# Side-chain swaps in a minibinder against O-acetyl-ADP-ribose deacetylase

The target is an O-acetyl-ADP-ribose deacetylase from the Terrabacteria group, possibly a single domain of the protein. The site consists mostly of loops, one rich in glycine, with some helical surface alongside.

Target sequence: MASVRITVFNGDITQQKVDAIVNAANQSLLGGGGVDGAIHRAAGPKLLEECRQLGGCDTGDAKITGGYNLPARWVIHTVGPVWEGGGRGEAELLAGCYRSCLALAEEYSIRTIAFPAISTGIYGYPVDQATRVAVSEVAGFLAQHKSIEQVTFVCFNHPVHQAYLTVVQELND

Starting 78-residue minibinder: MARRPWERDPLYVAYNRKLARRLQREFDALSPADQAEVREFLREMPKKPDNIGPFSDHFYLVLFYRGLGRVARRKAAQ

Predicted structure:
């Protein structure tokens, strides 16, 4: 079952010892607050130098860089939607983030990947809805692809952690 | 409080300026009542967290973006 390869973890994504971590970025790819700022601080300045060469990234898409000073070998930068009430295709864009990250993971032979709760910080995506999109896309991908051995959803607070646990448990029903 | 390296990057600054201009045009096109709704939304939002440097533009631009979207969504539902 796909859920056997899914873990939910409270902690710091910048310290995950995995092949890749996902960065919740803005379209410039040039840094920001929250997870993005933490990843740039932990990776060191060469991450920003590589990101500058990428020329940005569209919402719903992803681009990959080295991990530099992170324990992770790779960083996959994705741009989630800013929440505008749910009527602007936000769910499809968020699903696109997960699909794009997982496609890059497969392309780069990434076996272990950690995701933050994309768009749930200042971007304002409701946590319950965002976690359902995230788990649905990851579970669907894992059902079709065997190269990824483990996906971890890394959470920074109890409400997000509980939301993921609920949705992941539903996969077993 | 020290600035983050990207806050002074010319490409990051240009990105935020372009976003600000677009959002301002959308706001200016709203009725006074709709503009008041956006302002009320922004007034009720929390201040930028301390773990993001003193940079104000992108944080508040994202909140502005959200306020405009709420008004657009409400109007489309009518």
């Amino acid at each position: 079952m796909a859920s056997v390869r899914i873990t939910v973890f409270n902690g710091d994504i910048t310290q995950q010892k995995v092949d890749a971590i996902v960065n919740a970025a803005n379209q410039s790819l040039l840094g920001g607050g929250g997870v993005d700022g933490a990843i740039h601080r932990a990776a060191g300045p060469k991450l920003l130098e590589e990101c500058r060469q990428l020329g940005g990234c569209d919402t719903g898409d992803a681009k990959i860089t080295g991990g530099y000073n992170l324990p992770a070998r790779w960083v996959i930068h994705t741009v989630g939607p800013v929440w505008e009430g749910g009527g602007r295709g936000e769910a499809e864009l968020l699903a696109g983030c997960y699909r794009s990250c997982l496609a890059l993971a497969e392309e780069y032979s990434i076996r272990t990947i950690a995701f933050p709760a994309i768009s749930t910080g200042i971007y304002g995506y409701p946590v319950d809805q965002a976690t359902r999109v995230a788990v649905s896309e990851v579970a669907g991908f894992l059902a079709q692809h065997k190269s990824i051995e483990q996906v971890t959803f890394v959470c920074f607070n109890h409400p997000v952690h509980q939301a993921y646990l609920t949705v992941v448990q539903e996969l077993n029903d | 409080m020290a600035r983050r390296p990207w806050e002074r990057d010319p490409l990051y600054v240009a990105y935020n300026r372009k976003l600000a201009r677009r959002l301002q045009r959308e706001f200016d096109a709203l009725s006074p009542a709709d503009q008041a709704e956006v302002r009320e939304f922004l007034r009720e939002m929390p201040k930028k967290p301390d773990n993001i440097g003193p940079f104000s533009d992108h944080f508040y631009l994202v909140l502005f973006y959200r306020g405009l979207g709420r008004v657009a969504r409400r109007k489309a539902a009518q």

Every structure and binding outcome here comes from computation, not from experiment. Each variant makes one swap in the best design so far and is compared with that design.

## Leu63→Gln

Leu63, in the binder's third helix, rests against target Ile122. What happens when glutamine takes its place?

Result: The variant is a poorer predicted binder, so Leu63 stays. No reliable pose emerges, but a polar amide is plausibly a worse partner than leucine for the target's hydrophobic isoleucine.

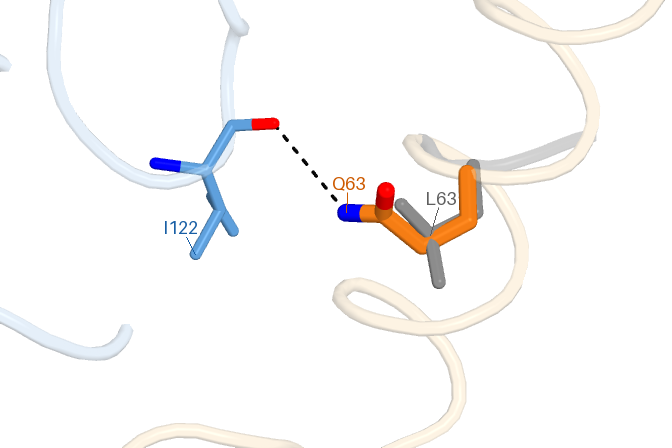
Leu63→Gln beside target Ile122, with the old side chain gray, the new one orange and target residues blue. These views use one predicted model apiece and draw its polar contacts as dashes; the text follows the consensus of the predictions, so the two can differ.

## Trp6→Asn

From a binder loop, Trp6 lies across target Leu30, Gly31, Gly32, Gly37, His40 and Leu48. How does asparagine fare here?

Result: The swap is predicted to be damaging and is dropped. The complex cannot be modelled with confidence. Glycines leave backbone exposed for a flat ring to cover, which asparagine probably does poorly.

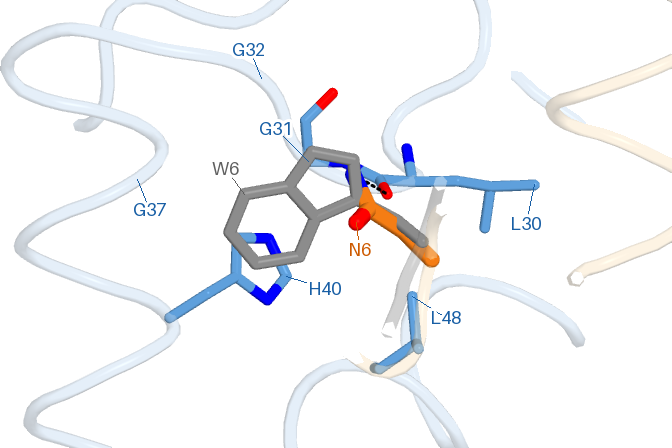
Trp6→Asn with target Leu30, Gly31, Gly32, Gly37, His40 and Leu48.

## Phe59→Asp

Phe59, in the binder's third helix, contacts target Ile122. What follows from putting aspartate there?

Result: This is a far better predicted binder, and Asp59 is carried forward. It still touches Ile122. Elsewhere, binder Trp6 gains a hydrogen bond to the backbone of target Gly32, while binder Phe55 and Ser56 settle against target Ile122 and Gly32, respectively. Removing the bulky ring may let the neighboring binder loop sit closer.

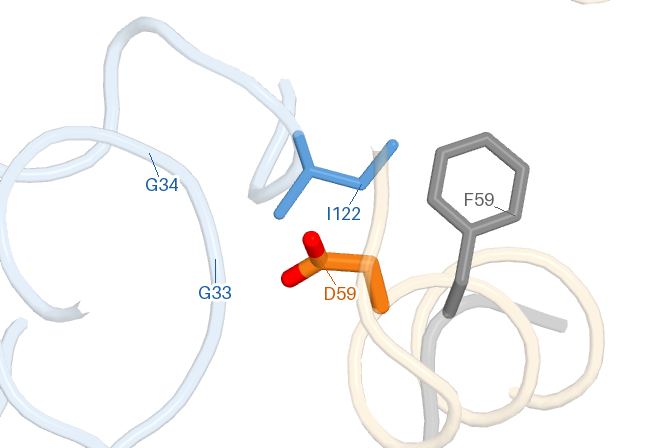
Phe59→Asp with target Gly33, Gly34 and Ile122.

## Arg73→Glu

Further along that helix, binder Arg73 touches target Glu84 and Gly85 and hydrogen-bonds to the Glu84 backbone. What does reversing its charge do?

Result: The reversal is predicted to be damaging, and Arg73 remains. Glu73 keeps the Gly85 contact but loses Glu84, although binder Arg66 now reaches target Gly124. Glutamate cannot replace arginine as a hydrogen-bond donor, and Glu84 may repel it.

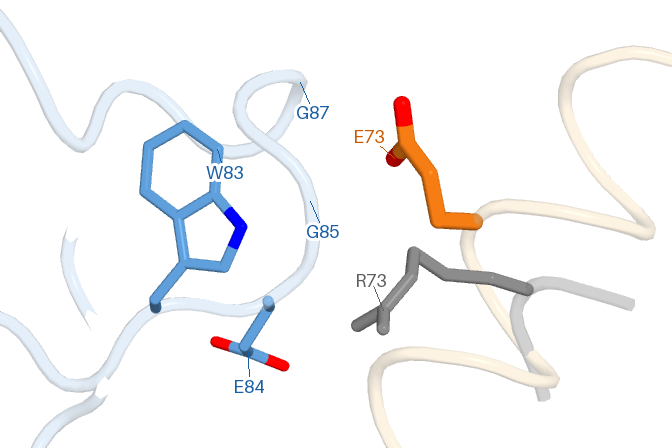
Arg73→Glu with target Trp83, Glu84, Gly85 and Gly87.

## Arg4→Tyr

Binder loop residue Arg4 sits near target Arg41, which is also positive. How does tyrosine compare?

Result: Tyrosine is predicted to be advantageous and joins the best design so far. It lies against target Gly33, and binder Asp59 gains a hydrogen bond to that glycine's backbone. Both relief of charge repulsion and the new contacts could contribute.

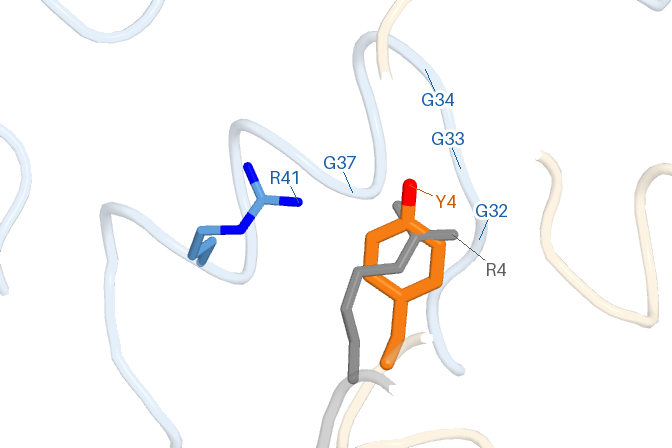
Arg4→Tyr with target Gly32, Gly33, Gly34, Gly37 and Arg41.

## Ser56→Ala

Ser56, in the loop before the binder's third helix, touches target Gly32. What is the effect of alanine, which lacks the hydroxyl?

Result: Alanine gives a poorer predicted binder, so serine stays. The Gly32 contact persists, leaving no clear explanation in the contacts. The hydroxyl may suit the polar backbone nearby.

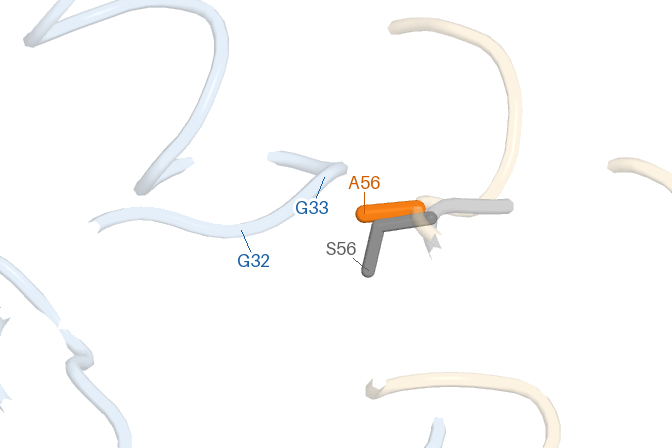
Ser56→Ala with target Gly32 and Gly33.

## Ser56→Asn

With binder Ser56 still against target Gly32, how does the larger, polar asparagine do?

Result: The swap is predicted to be severely damaging and is discarded. Asn56 still meets Gly32, but binder Trp6 loses its hydrogen bond to that residue. Binder Tyr4 gains packing and a hydrogen bond with target Arg41, without rescuing the variant. The extra bulk may shift the binder along the glycine-rich loop.

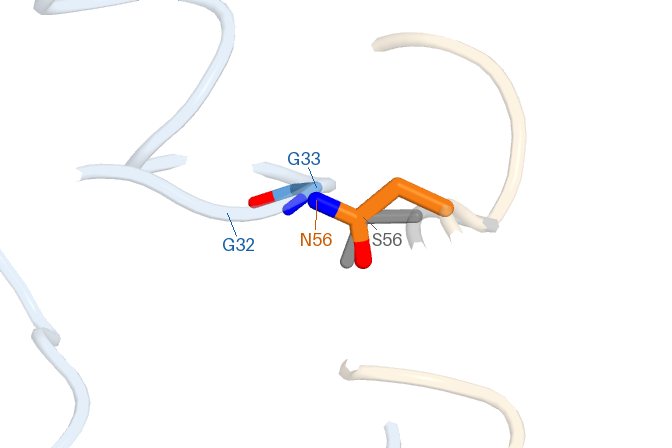
Ser56→Asn with target Gly32 and Gly33.

## Pro54→Ser

In the same binder loop, Pro54 only grazes target Gly33. What happens with serine?

Result: The variant is a poorer predicted binder, and Pro54 is retained. Ser54 makes a main-chain hydrogen bond with the backbone of target Gly34, and binder Tyr4 gains contact with target Gly37 and Arg41. Binder Asn51 replaces its neighbor Ile52 in packing against Gly34. Losing proline's rigidity may rearrange the loop at a cost the new contacts do not repay.

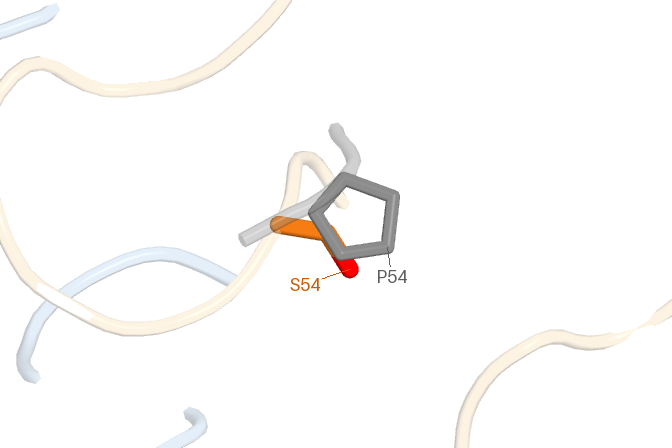
Pro54→Ser, with no target residue near enough to be drawn.

## Trp6→His

Binder Trp6 now covers target Gly31, Gly32, Gly37, His40 and Leu48 and hydrogen-bonds to the Gly32 backbone. How does histidine compare?

Result: Histidine is predicted to be tolerated, with no clear gain, so Trp6 stays. His6 keeps the hydrogen bond and the packing against Gly31 and Leu48. Binder Tyr4 picks up target Gly37 and Arg41, and binder Asp9 reaches target Leu48, perhaps offsetting the smaller ring. Given asparagine's outcome, an aromatic ring bearing a hydrogen-bond donor seems to be what matters.

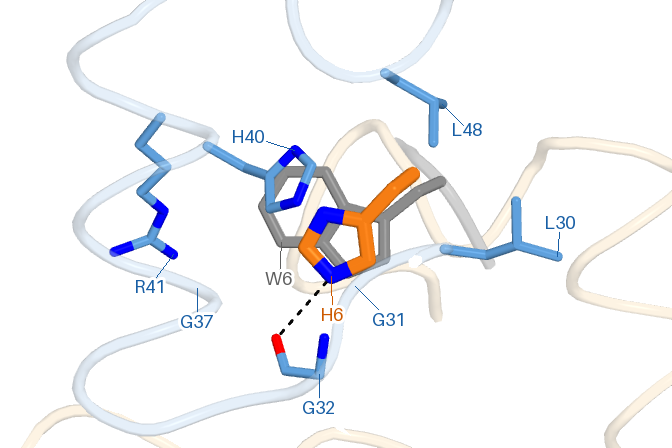
Trp6→His with target Leu30, Gly31, Gly32, Gly37, His40, Arg41 and Leu48.

## Ser56→Lys

What if binder Ser56, lying against target Gly32, becomes a long, positively charged lysine?

Result: This is a much poorer predicted binder and is set aside. Lys56 contacts target Gly33 instead, while binder Tyr4 leaves Gly33 to touch and hydrogen-bond with target Arg41. Binder Trp6 gains target Leu30, but binder Ile52 loses its packing against target Gly34, and binder Asp59 its hydrogen bond to Gly33. Lysine probably cannot fit without displacing its neighbors.

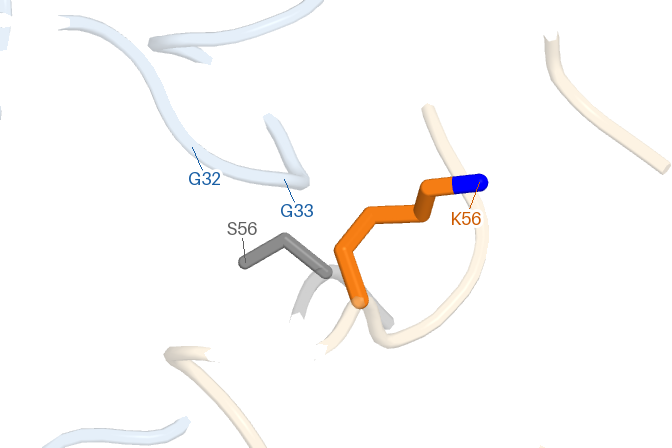
Ser56→Lys with target Gly32 and Gly33.

## Ser56→Thr

Threonine keeps the hydroxyl of binder Ser56 and adds a methyl group. How does it fare at the contact with target Gly32?

Result: The swap is predicted to be damaging, leaving serine in place. Thr56 touches Gly32, but the hydrogen bond from binder Asp59 to target Gly33 disappears. Together, the swaps here suggest a tight space that favors a small, unbranched side chain with a hydroxyl.

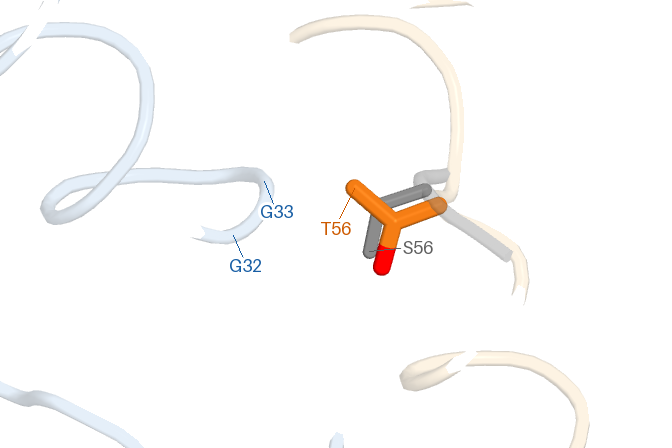
Ser56→Thr with target Gly32 and Gly33.

## Val62→Phe

Val62, in the binder's third helix, meets target Val82, Ile122 and Tyr123. What does a larger hydrophobic side chain do here?

Result: Phenylalanine makes a far poorer predicted binder, so Val62 is kept. There is no trustworthy pose to inspect, but the ring is likely too large for the space valine fills.

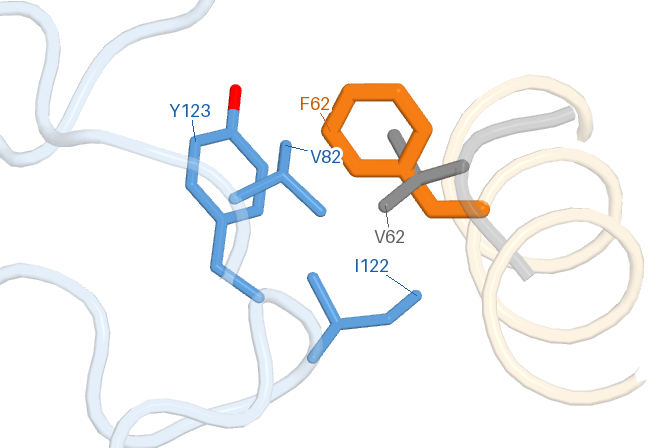
Val62→Phe with target Val82, Ile122 and Tyr123.

## Arg66→Gly

One helical turn along, binder Arg66 lies against target Val82 and Tyr123 and hydrogen-bonds to the backbone of target Ile122. What follows from a swap to glycine?

Result: Glycine is predicted to be highly damaging and is not kept. It merely brushes target Val82 and Trp83. Binder Asp59 also loses its hydrogen bond to target Gly33, and binder Arg73 loses both its bond and its packing with target Glu84. Besides removing arginine's contacts, flexible glycine may loosen the helix.

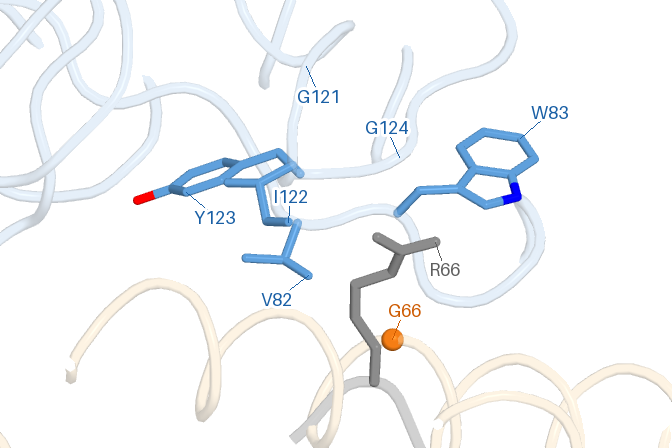
Arg66→Gly with target Val82, Trp83, Gly121, Ile122, Tyr123 and Gly124.

## Pro49→Ile

Binder loop residue Pro49 makes no consistent contact with the target. How does isoleucine fare?

Result: The variant is a better predicted binder and becomes the best design so far. Ile49 reaches target Ile122, and binder Trp6 gains contact with target Arg41. The added hydrophobic packing appears to outweigh the loss of the hydrogen bond between binder Asp59 and target Gly33.

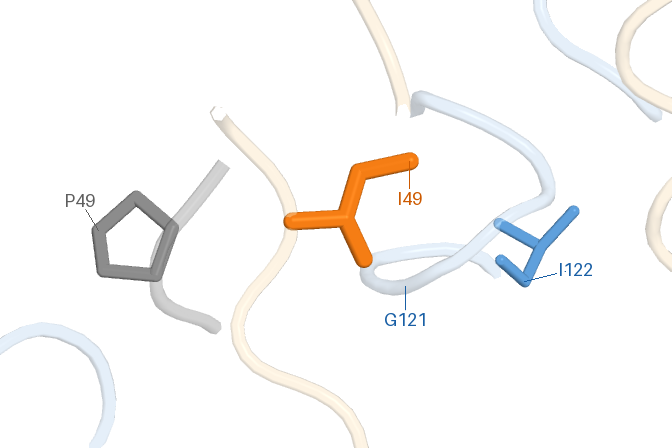
Pro49→Ile with target Gly121 and Ile122, the old binder overlaid on the new pose.

## Phe55→Met

Binder loop residue Phe55 leans on target Ile122. What happens with flexible methionine?

Result: The swap is predicted to be tolerated but brings no clear improvement, so Phe55 remains. Met55 also contacts Ile122, suggesting that a nonpolar side chain serves here with or without a ring.

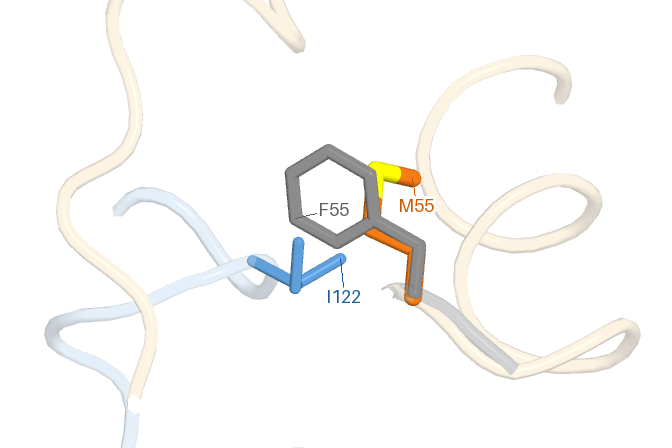
Phe55→Met with target Ile122.

## The resulting design

The best design overall combines Phe59→Asp, Arg4→Tyr and Pro49→Ile. It is a far better predicted binder than the start, and its interface is modelled with confidence.

Final sequence: MARYPWERDPLYVAYNRKLARRLQREFDALSPADQAEVREFLREMPKKIDNIGPFSDHDYLVLFYRGLGRVARRKAAQ

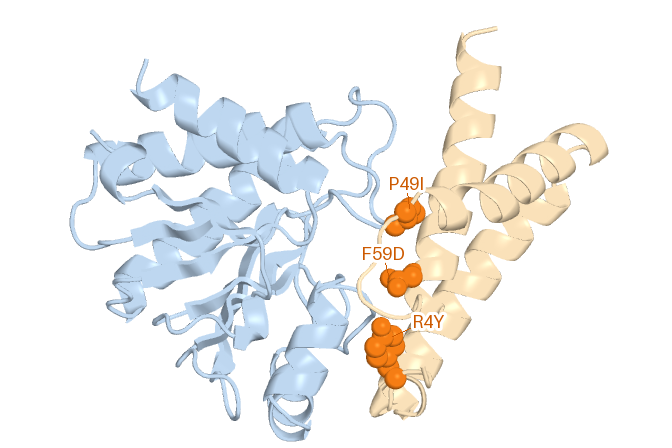
The whole final complex, with the target pale blue, the binder pale orange and side chains that differ from the start as orange spheres.

## What this target wants from a binder

Around target Ile122, the predictions favor hydrophobic side chains of fitting size: binder Ile49, Val62 and Leu63, with phenylalanine or methionine at position 55. They disfavor glutamine at 63 and phenylalanine at 62, and strongly prefer aspartate to phenylalanine at 59.

Along the target's glycine-rich loop, they favor flat rings and backbone hydrogen bonds, with tyrosine at binder position 4 and tryptophan or histidine, rather than asparagine, at 6. Binder Pro54 is preferred to serine. Binder Ser56, which hydrogen-bonds to the backbone of target Gly33 in the final model, outperforms every replacement tried, especially asparagine and lysine.

On the binder's third helix, the predictions favor Arg66 and Arg73, long donors that reach the target backbone at Ile122 and Glu84. The final model also pairs binder Asp9 with target Arg52, binder Asp50 with target Asn157, and binder Ile52 with target Gly34, though no swap tests these binder positions. The predictions argue for avoiding bulk at binder positions 56, 59 and 62, glycine at 66, and like charges facing target Arg41 or Glu84.